Reading an antibody interface with Sulfurisphaera tokodaii GlmS

The target sequence, from glutamine--fructose-6-phosphate aminotransferase (GlmS) of Sulfurisphaera tokodaii, is: VIEEIKNAERVIVIGAGTSYHAGLYFSIELNRLGINSLPVIASEYYNVRSKKGDLVFAISQSGETIDVLQGIRMMRNSGAKIISLTNVIESAIARESDYKIYMRAGPEIGVAATKTFTTQLASILFILSVLKKENLKKMEK

The starting binder, an antibody Fv, is: VH: QLQLQESGPGLVKPSETLTLTCTVSGGSISSYTYYWVWIRQPPGKGLEWIGHIHYLGRTNYNPSLKSRVTVSVDTSKNQFSLKLNSVAATDTALYYCARTDYAESGVAFDIWGQGTLVTVSS VL: QSALTQPASVSGSPGQSITISCTGTSSDVGDYNVVSWYQQHPGKAPELMIYKVSNRPSGVSDRFSGSKSGNTASLTISGLQAEDEADYYCSSYAGSYTWVFGGGTKLTVL

The two are predicted to dock like this:
């Protein structure tokens, strides 16, 4: 997963509602790391032209967010690879993704939409921490 | 508290066009995640999904009705509308408007109007 | 025309549990965890009882539960009460922004 993010020509981050806000944060931080990234509101996916070399990072706790599912179908048909961040094994979004990351909620997380956002953000922060660590190793060379 | 209310004629002649309006109150029709839905129920029969619209104008329709259906939105009036062309007796039904959320918290019709009966008769 | 198959009627006595089935295909109930159940009393609009297969909205009794196996979803009502007498409809996402409903099941409380 980390290598796919590093090697992508562009990381398209798609989510709906609070997942869009988590994705916006992720996209901003990816750009700060020098990784080209575009945040997408899931209901607006039809405005995005994707291509081979694009990596789509799809955020859906249930794995059944319909605007996200339809968006990744369109982008995959245009040659993009799909990474999903979801909490449900064998959900529609997970099944249609090339790579799958499953969220792990903390003890106080996962009871409401607001707490779903916190779990998504924690997963994003972990990915970012690994990417930052890889950059430090690269600089030591 | 968000509410939906259908309005329109109760009687329409065969081959004419049925037009219904749904007024959204207690909340805004403008949302990135909500879709505004039409569903009907012929007397004594089950529910049939007709179609929906996002406030920016994107629509999807039941394939069996697609050639006759247009759904539109007027964000300035907080309303959305159904137009069904060339009606026949089989279009007699109770027509509901509803809301669905395609985001994380729901993918179901969570708010319904009271319904309005439309009879197609000469 | 209903795309999902429900029994036309079911009945039960107060205090019993009953189950209503909703059978679709791999292209709807099978592929998606987007099944919902609606209760409709005579003369009233449908009311959401279960969404995403097994979730209850706020205010819905925990006597109502949902599940799915393969192409069949189920609504179970435990501790049956007289006010549960109503029509029940399932619904599923069917891909390409389309939705399908079951034909409905009349529940009679004996």

The site combines helical target residues, including Y45, Y46, I66, D67, Q70, R73 and R95, with loop residues such as S43, E44, S62, E64 and T65. Binder residues carry a VH or VL label, and numbering runs sequentially along each chain, without an antibody scheme. Each mutant is built on the best design so far, the incumbent, and compared with it. All structures and effects here come from computational prediction, not measurement.

We begin with VH H54F in CDR-H2, where the histidine rests against target S43. With this mutation introduced, predicted affinity holds steady, and the incumbent stays. Phenylalanine makes the same contact, while VH Y102 gains a backbone hydrogen bond with target I66. The imidazole apparently offers little that a plain ring cannot.

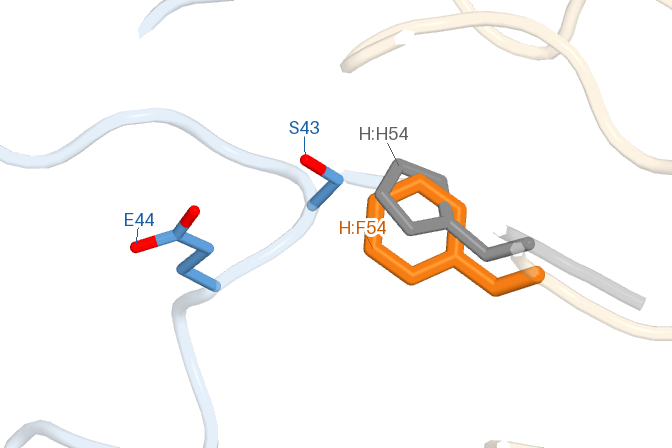
VH H54F beside target S43 and E44, with the old side chain in gray, the new one in orange and target residues in blue. These views use one predicted model apiece and draw its polar contacts as dashes; the text goes by what most predictions agree on, which may be fewer bonds.

VH Y35I replaces a CDR-H1 tyrosine that lies against target D67 and hydrogen-bonds to it. In the prediction, this mutant performs far worse than the incumbent. It cannot be placed reliably on the target, so there are no new contacts to read. Isoleucine has neither ring nor hydroxyl, and probably deprives the aspartate of an important partner.

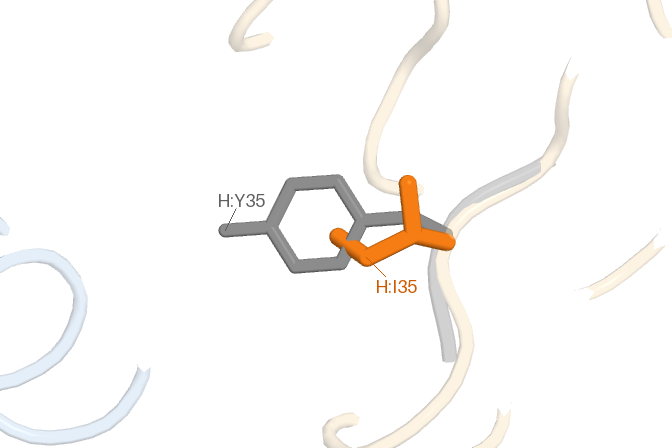
VH Y35I, with the incumbent superimposed on the mutant's pose.

VH H54W returns to the histidine beside target S43. The mutation seems not to matter for predicted binding and is dropped. Tryptophan spreads across target S43, E44 and Y46, and VH Y102 again bonds to the target I66 backbone. However, VH R58 trades its hydrogen bond to the target S43 backbone for one to Y45, and VL D31 loses its salt bridge with target R95. Gains and losses may cancel.

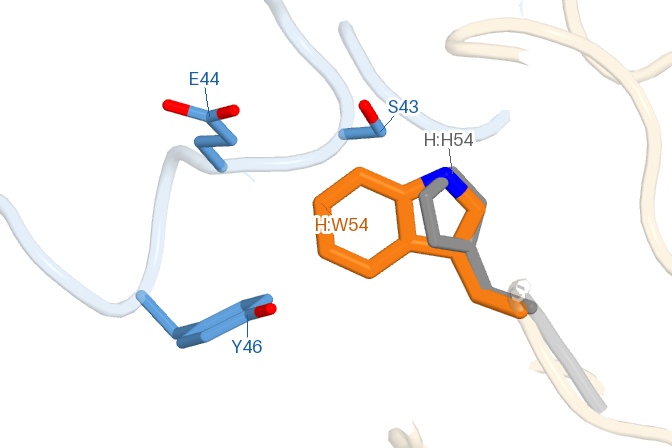
VH H54W with target S43, E44 and Y46.

VH H54Y puts tyrosine in place of that same histidine. Predicted affinity goes up, and this mutant becomes the incumbent. The tyrosine sits against target S43 and E44 and hydrogen-bonds to both. Since phenylalanine and tryptophan bring no gain, the likely cause is a well-placed hydroxyl meeting a polar loop, more than ring size.

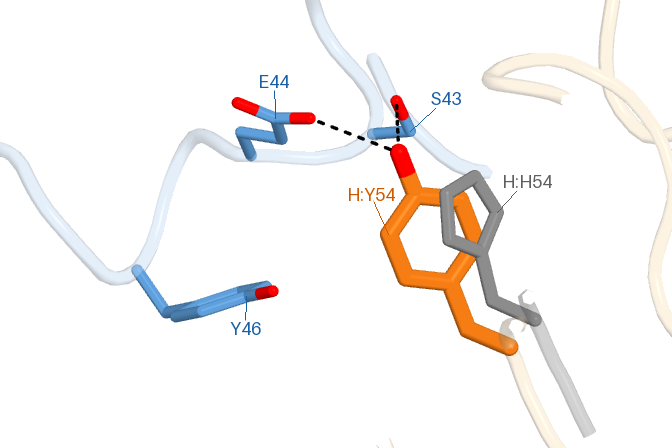
VH H54Y with target S43, E44 and Y46.

VH L56M alters a CDR-H2 leucine that only grazes target E44 and Y46. Modelled binding is about the same, so leucine stays. Methionine is equally peripheral; elsewhere, VL Y97 picks up target Y45 and VH V107 lets go of target I66. One hydrophobic side chain presumably offers the nearby glutamate no more than another.

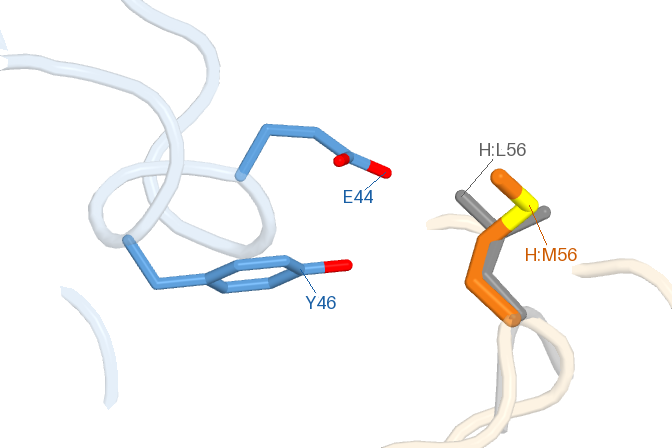
VH L56M with target E44 and Y46.

VL Y93I changes a CDR-L3 tyrosine that leans on target I66 and hydrogen-bonds to Q70. With isoleucine introduced, computed affinity falls sharply, and the mutant is set aside. No dependable bound arrangement emerges. Tyrosine can serve a hydrophobic residue and a polar one on the same helix, a double role that the shorter, nonpolar isoleucine probably cannot fill.

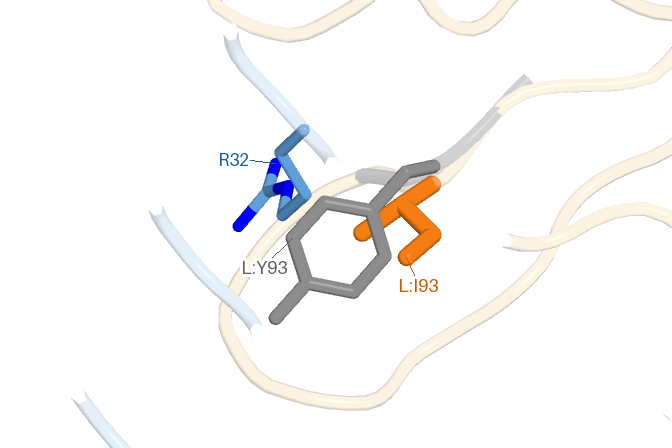
VL Y93I with target R32, the incumbent overlaid on the mutant's pose.

VH L56R revisits the leucine at the edge of target E44 and Y46. This mutant is predicted to perform better than the incumbent and replaces it, carrying VH Y54 along. The arginine forms a salt bridge with target E44. Given that methionine makes no difference, positive charge at the end of a long side chain is the likely advantage.

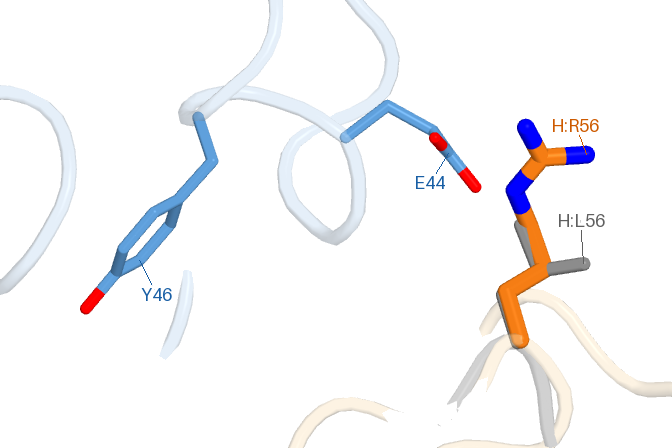
VH L56R with target E44 and Y46.

VH E104D/VL Y97R changes both CDR3 loops. The glutamate hydrogen-bonds to target S60, S62 and T65 and to the backbone of Q61 and S62. The tyrosine contacts target Y45, I66 and Q70 and hydrogen-bonds to D67. The pair seems to hurt predicted binding and is not kept. Aspartate preserves the glutamate's bonds except that to the target S62 backbone. Arginine makes a salt bridge with target D67 and still touches Q70, but leaves Y45 and I66. VH Y32 also loses contact with target E44, as does VH A103 with target A16. Lost aromatic packing is a plausible cost, although this mutant cannot separate the two mutations.

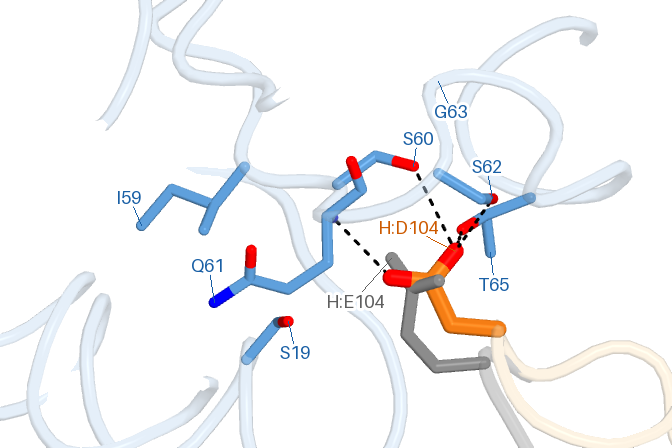
VH E104D with target S19, S60, Q61, S62 and T65 among the residues drawn.

VH Y35H/VH E104Y replaces the tyrosine bonded to target D67 and the glutamate bonded to the target stretch from S60 to T65. Predicted affinity goes down steeply, and the incumbent stands. The complex is too uncertain to interpret. Histidine may fall short of the aspartate, or the new tyrosine may crowd a space suited to a carboxylate, or both.

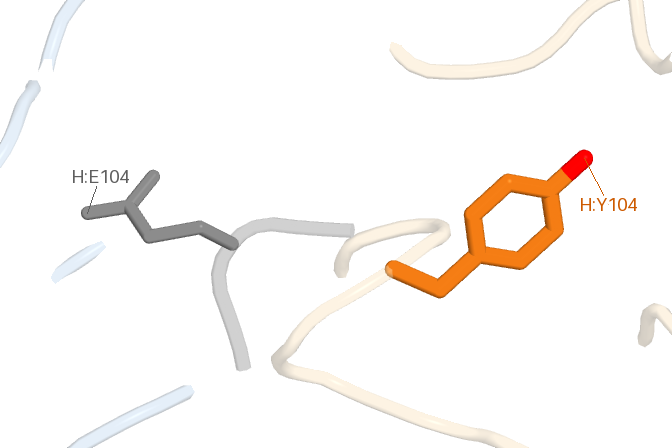
VH E104Y, with the incumbent superimposed on the mutant's pose.

VH Y32K/VH E104S changes the same glutamate along with a CDR-H1 tyrosine that contacts target I41 and E44 and bonds through its backbone to S43. Binding is expected to be much weaker, so neither mutation is kept. The prediction settles on no trustworthy placement. Losing the ring or the carboxylate could each be responsible.

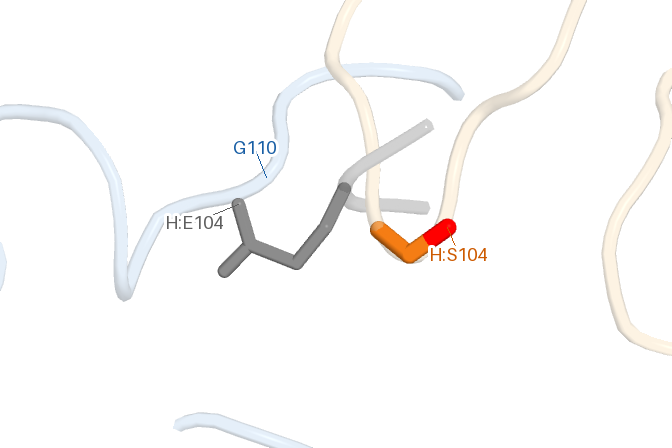
VH E104S with target G110, the incumbent overlaid on the mutant's pose.

VH A103G/VH E104D shortens neighbouring CDR-H3 residues: the alanine that touches target A16, and the glutamate that bonds to target S60, Q61, S62 and T65. With both introduced, predicted affinity rises, and this mutant becomes the incumbent. Glycine only brushes target A16 and T65, while aspartate hydrogen-bonds to target S19 and T65. Further away, VL D31 gains a salt bridge with target R95, and VL Y97 a hydrogen bond to target Y45. A more flexible loop may let the Fv seat differently. Neither mutation is tested alone, so the credit belongs to the pair, though the result casts more suspicion on VL Y97R in the earlier aspartate mutant.

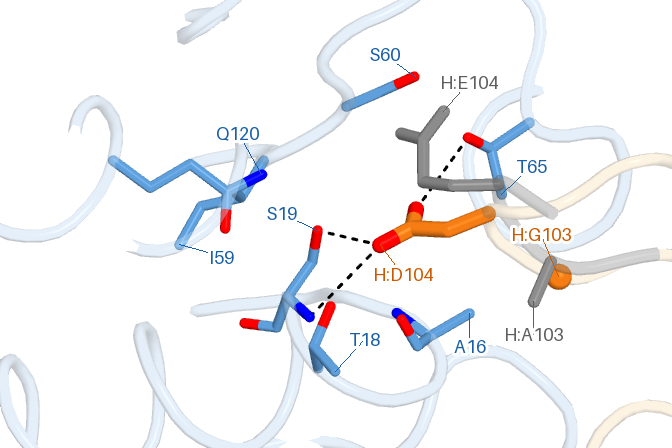
VH A103G/VH E104D with target A16, T18, S19, I59, S60, T65 and Q120.

VH Y102R/VL G95E replaces a CDR-H3 tyrosine that covers target I66 and D67 and shares a backbone hydrogen bond with D67, plus a CDR-L3 glycine that scarcely reaches target R73. The mutant is computed to perform far worse than the incumbent and is discarded. Its placement is unreliable, even though each new charge looks complementary to a nearby target residue. Lost packing on target I66, or too little room at the glycine position, might outweigh any attraction.

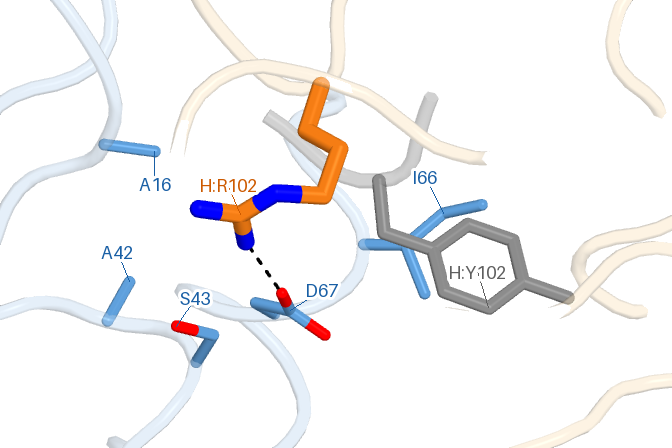
VH Y102R with target A16, A42, S43, I66 and D67.

VL N33H alters a CDR-L1 asparagine that rests on target E64 and bonds to it through the binder's backbone. The mutation seems to hurt predicted binding badly, and asparagine stays. Histidine keeps no consistent target contact. VL Y32 now touches target E64 but loses R73, and VL D31 loses its backbone hydrogen bond to target R95. The ring may fit poorly and unsettle the surrounding loop.

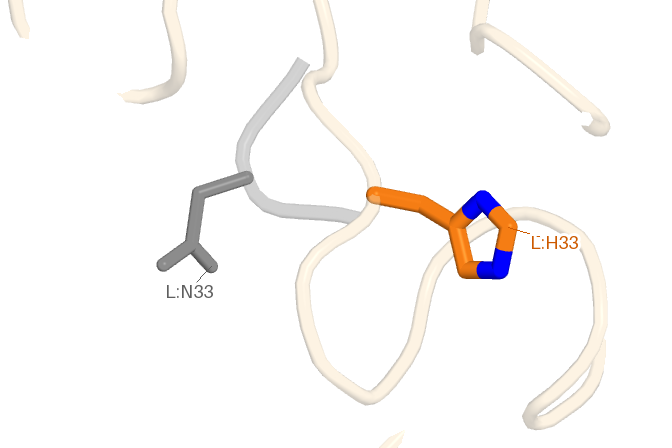
VL N33H, with the incumbent superimposed on the mutant's pose.

VL N33E puts glutamate in place of the same asparagine beside target E64. Predicted affinity stays about the same, and the incumbent is retained. Both the backbone bond and the packing survive, although VL Y32 no longer lies against target R73, nor VL V34 against target E64. Tolerance of a like charge suggests that backbone position and side-chain shape matter more here than charge.

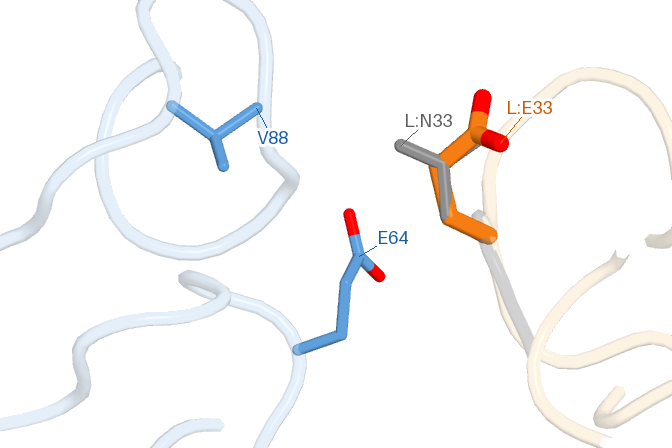
VL N33E with target E64 and V88.

The best design overall carries VH H54Y/L56R/A103G/E104D with VL unchanged, and is predicted to bind far better than the start, with a confidently modelled interface. Its sequence is: VH: QLQLQESGPGLVKPSETLTLTCTVSGGSISSYTYYWVWIRQPPGKGLEWIGHIYYRGRTNYNPSLKSRVTVSVDTSKNQFSLKLNSVAATDTALYYCARTDYGDSGVAFDIWGQGTLVTVSS VL: QSALTQPASVSGSPGQSITISCTGTSSDVGDYNVVSWYQQHPGKAPELMIYKVSNRPSGVSDRFSGSKSGNTASLTISGLQAEDEADYYCSSYAGSYTWVFGGGTKLTVL

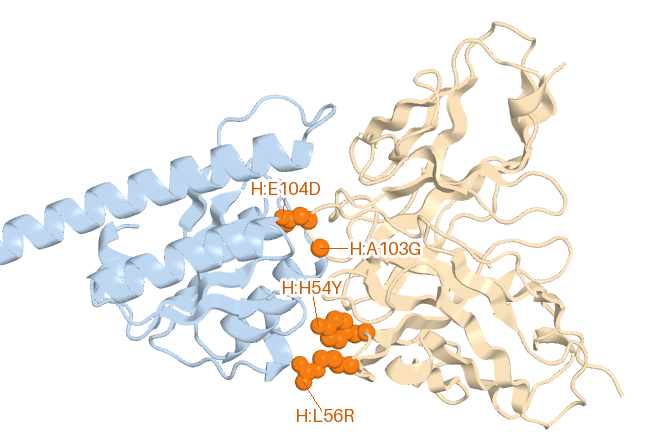
The whole final complex, with the target in pale blue, the binder in pale orange and side chains that differ from the start as orange spheres.

The predictions favor a binder that surrounds target I66, D67 and Q70 with aromatic residues: VH Y35 and Y102, and VL Y93, Y97 and W99. Tyrosine seems especially suitable because it can both pack and hydrogen-bond. At target S43 and E44, they favor a hydroxyl-bearing ring at VH 54 and a positive charge at VH 56. Near target S19 and T65, they favor an acid at VH 104, best as aspartate paired with glycine at VH 103. CDR-L1 should keep its hold on target E64, R73 and R95, with asparagine or glutamate at VL 33.

The predictions argue against isoleucine at VH 35 or VL 93 and histidine at VL 33. Less directly, since the evidence comes from double mutants, they disfavor removing the acid at VH 104 or trading interface tyrosines for basic residues. Extra hydrophobic bulk in CDR-H2 brings no predicted gain; that edge of the site appears to want polar partners.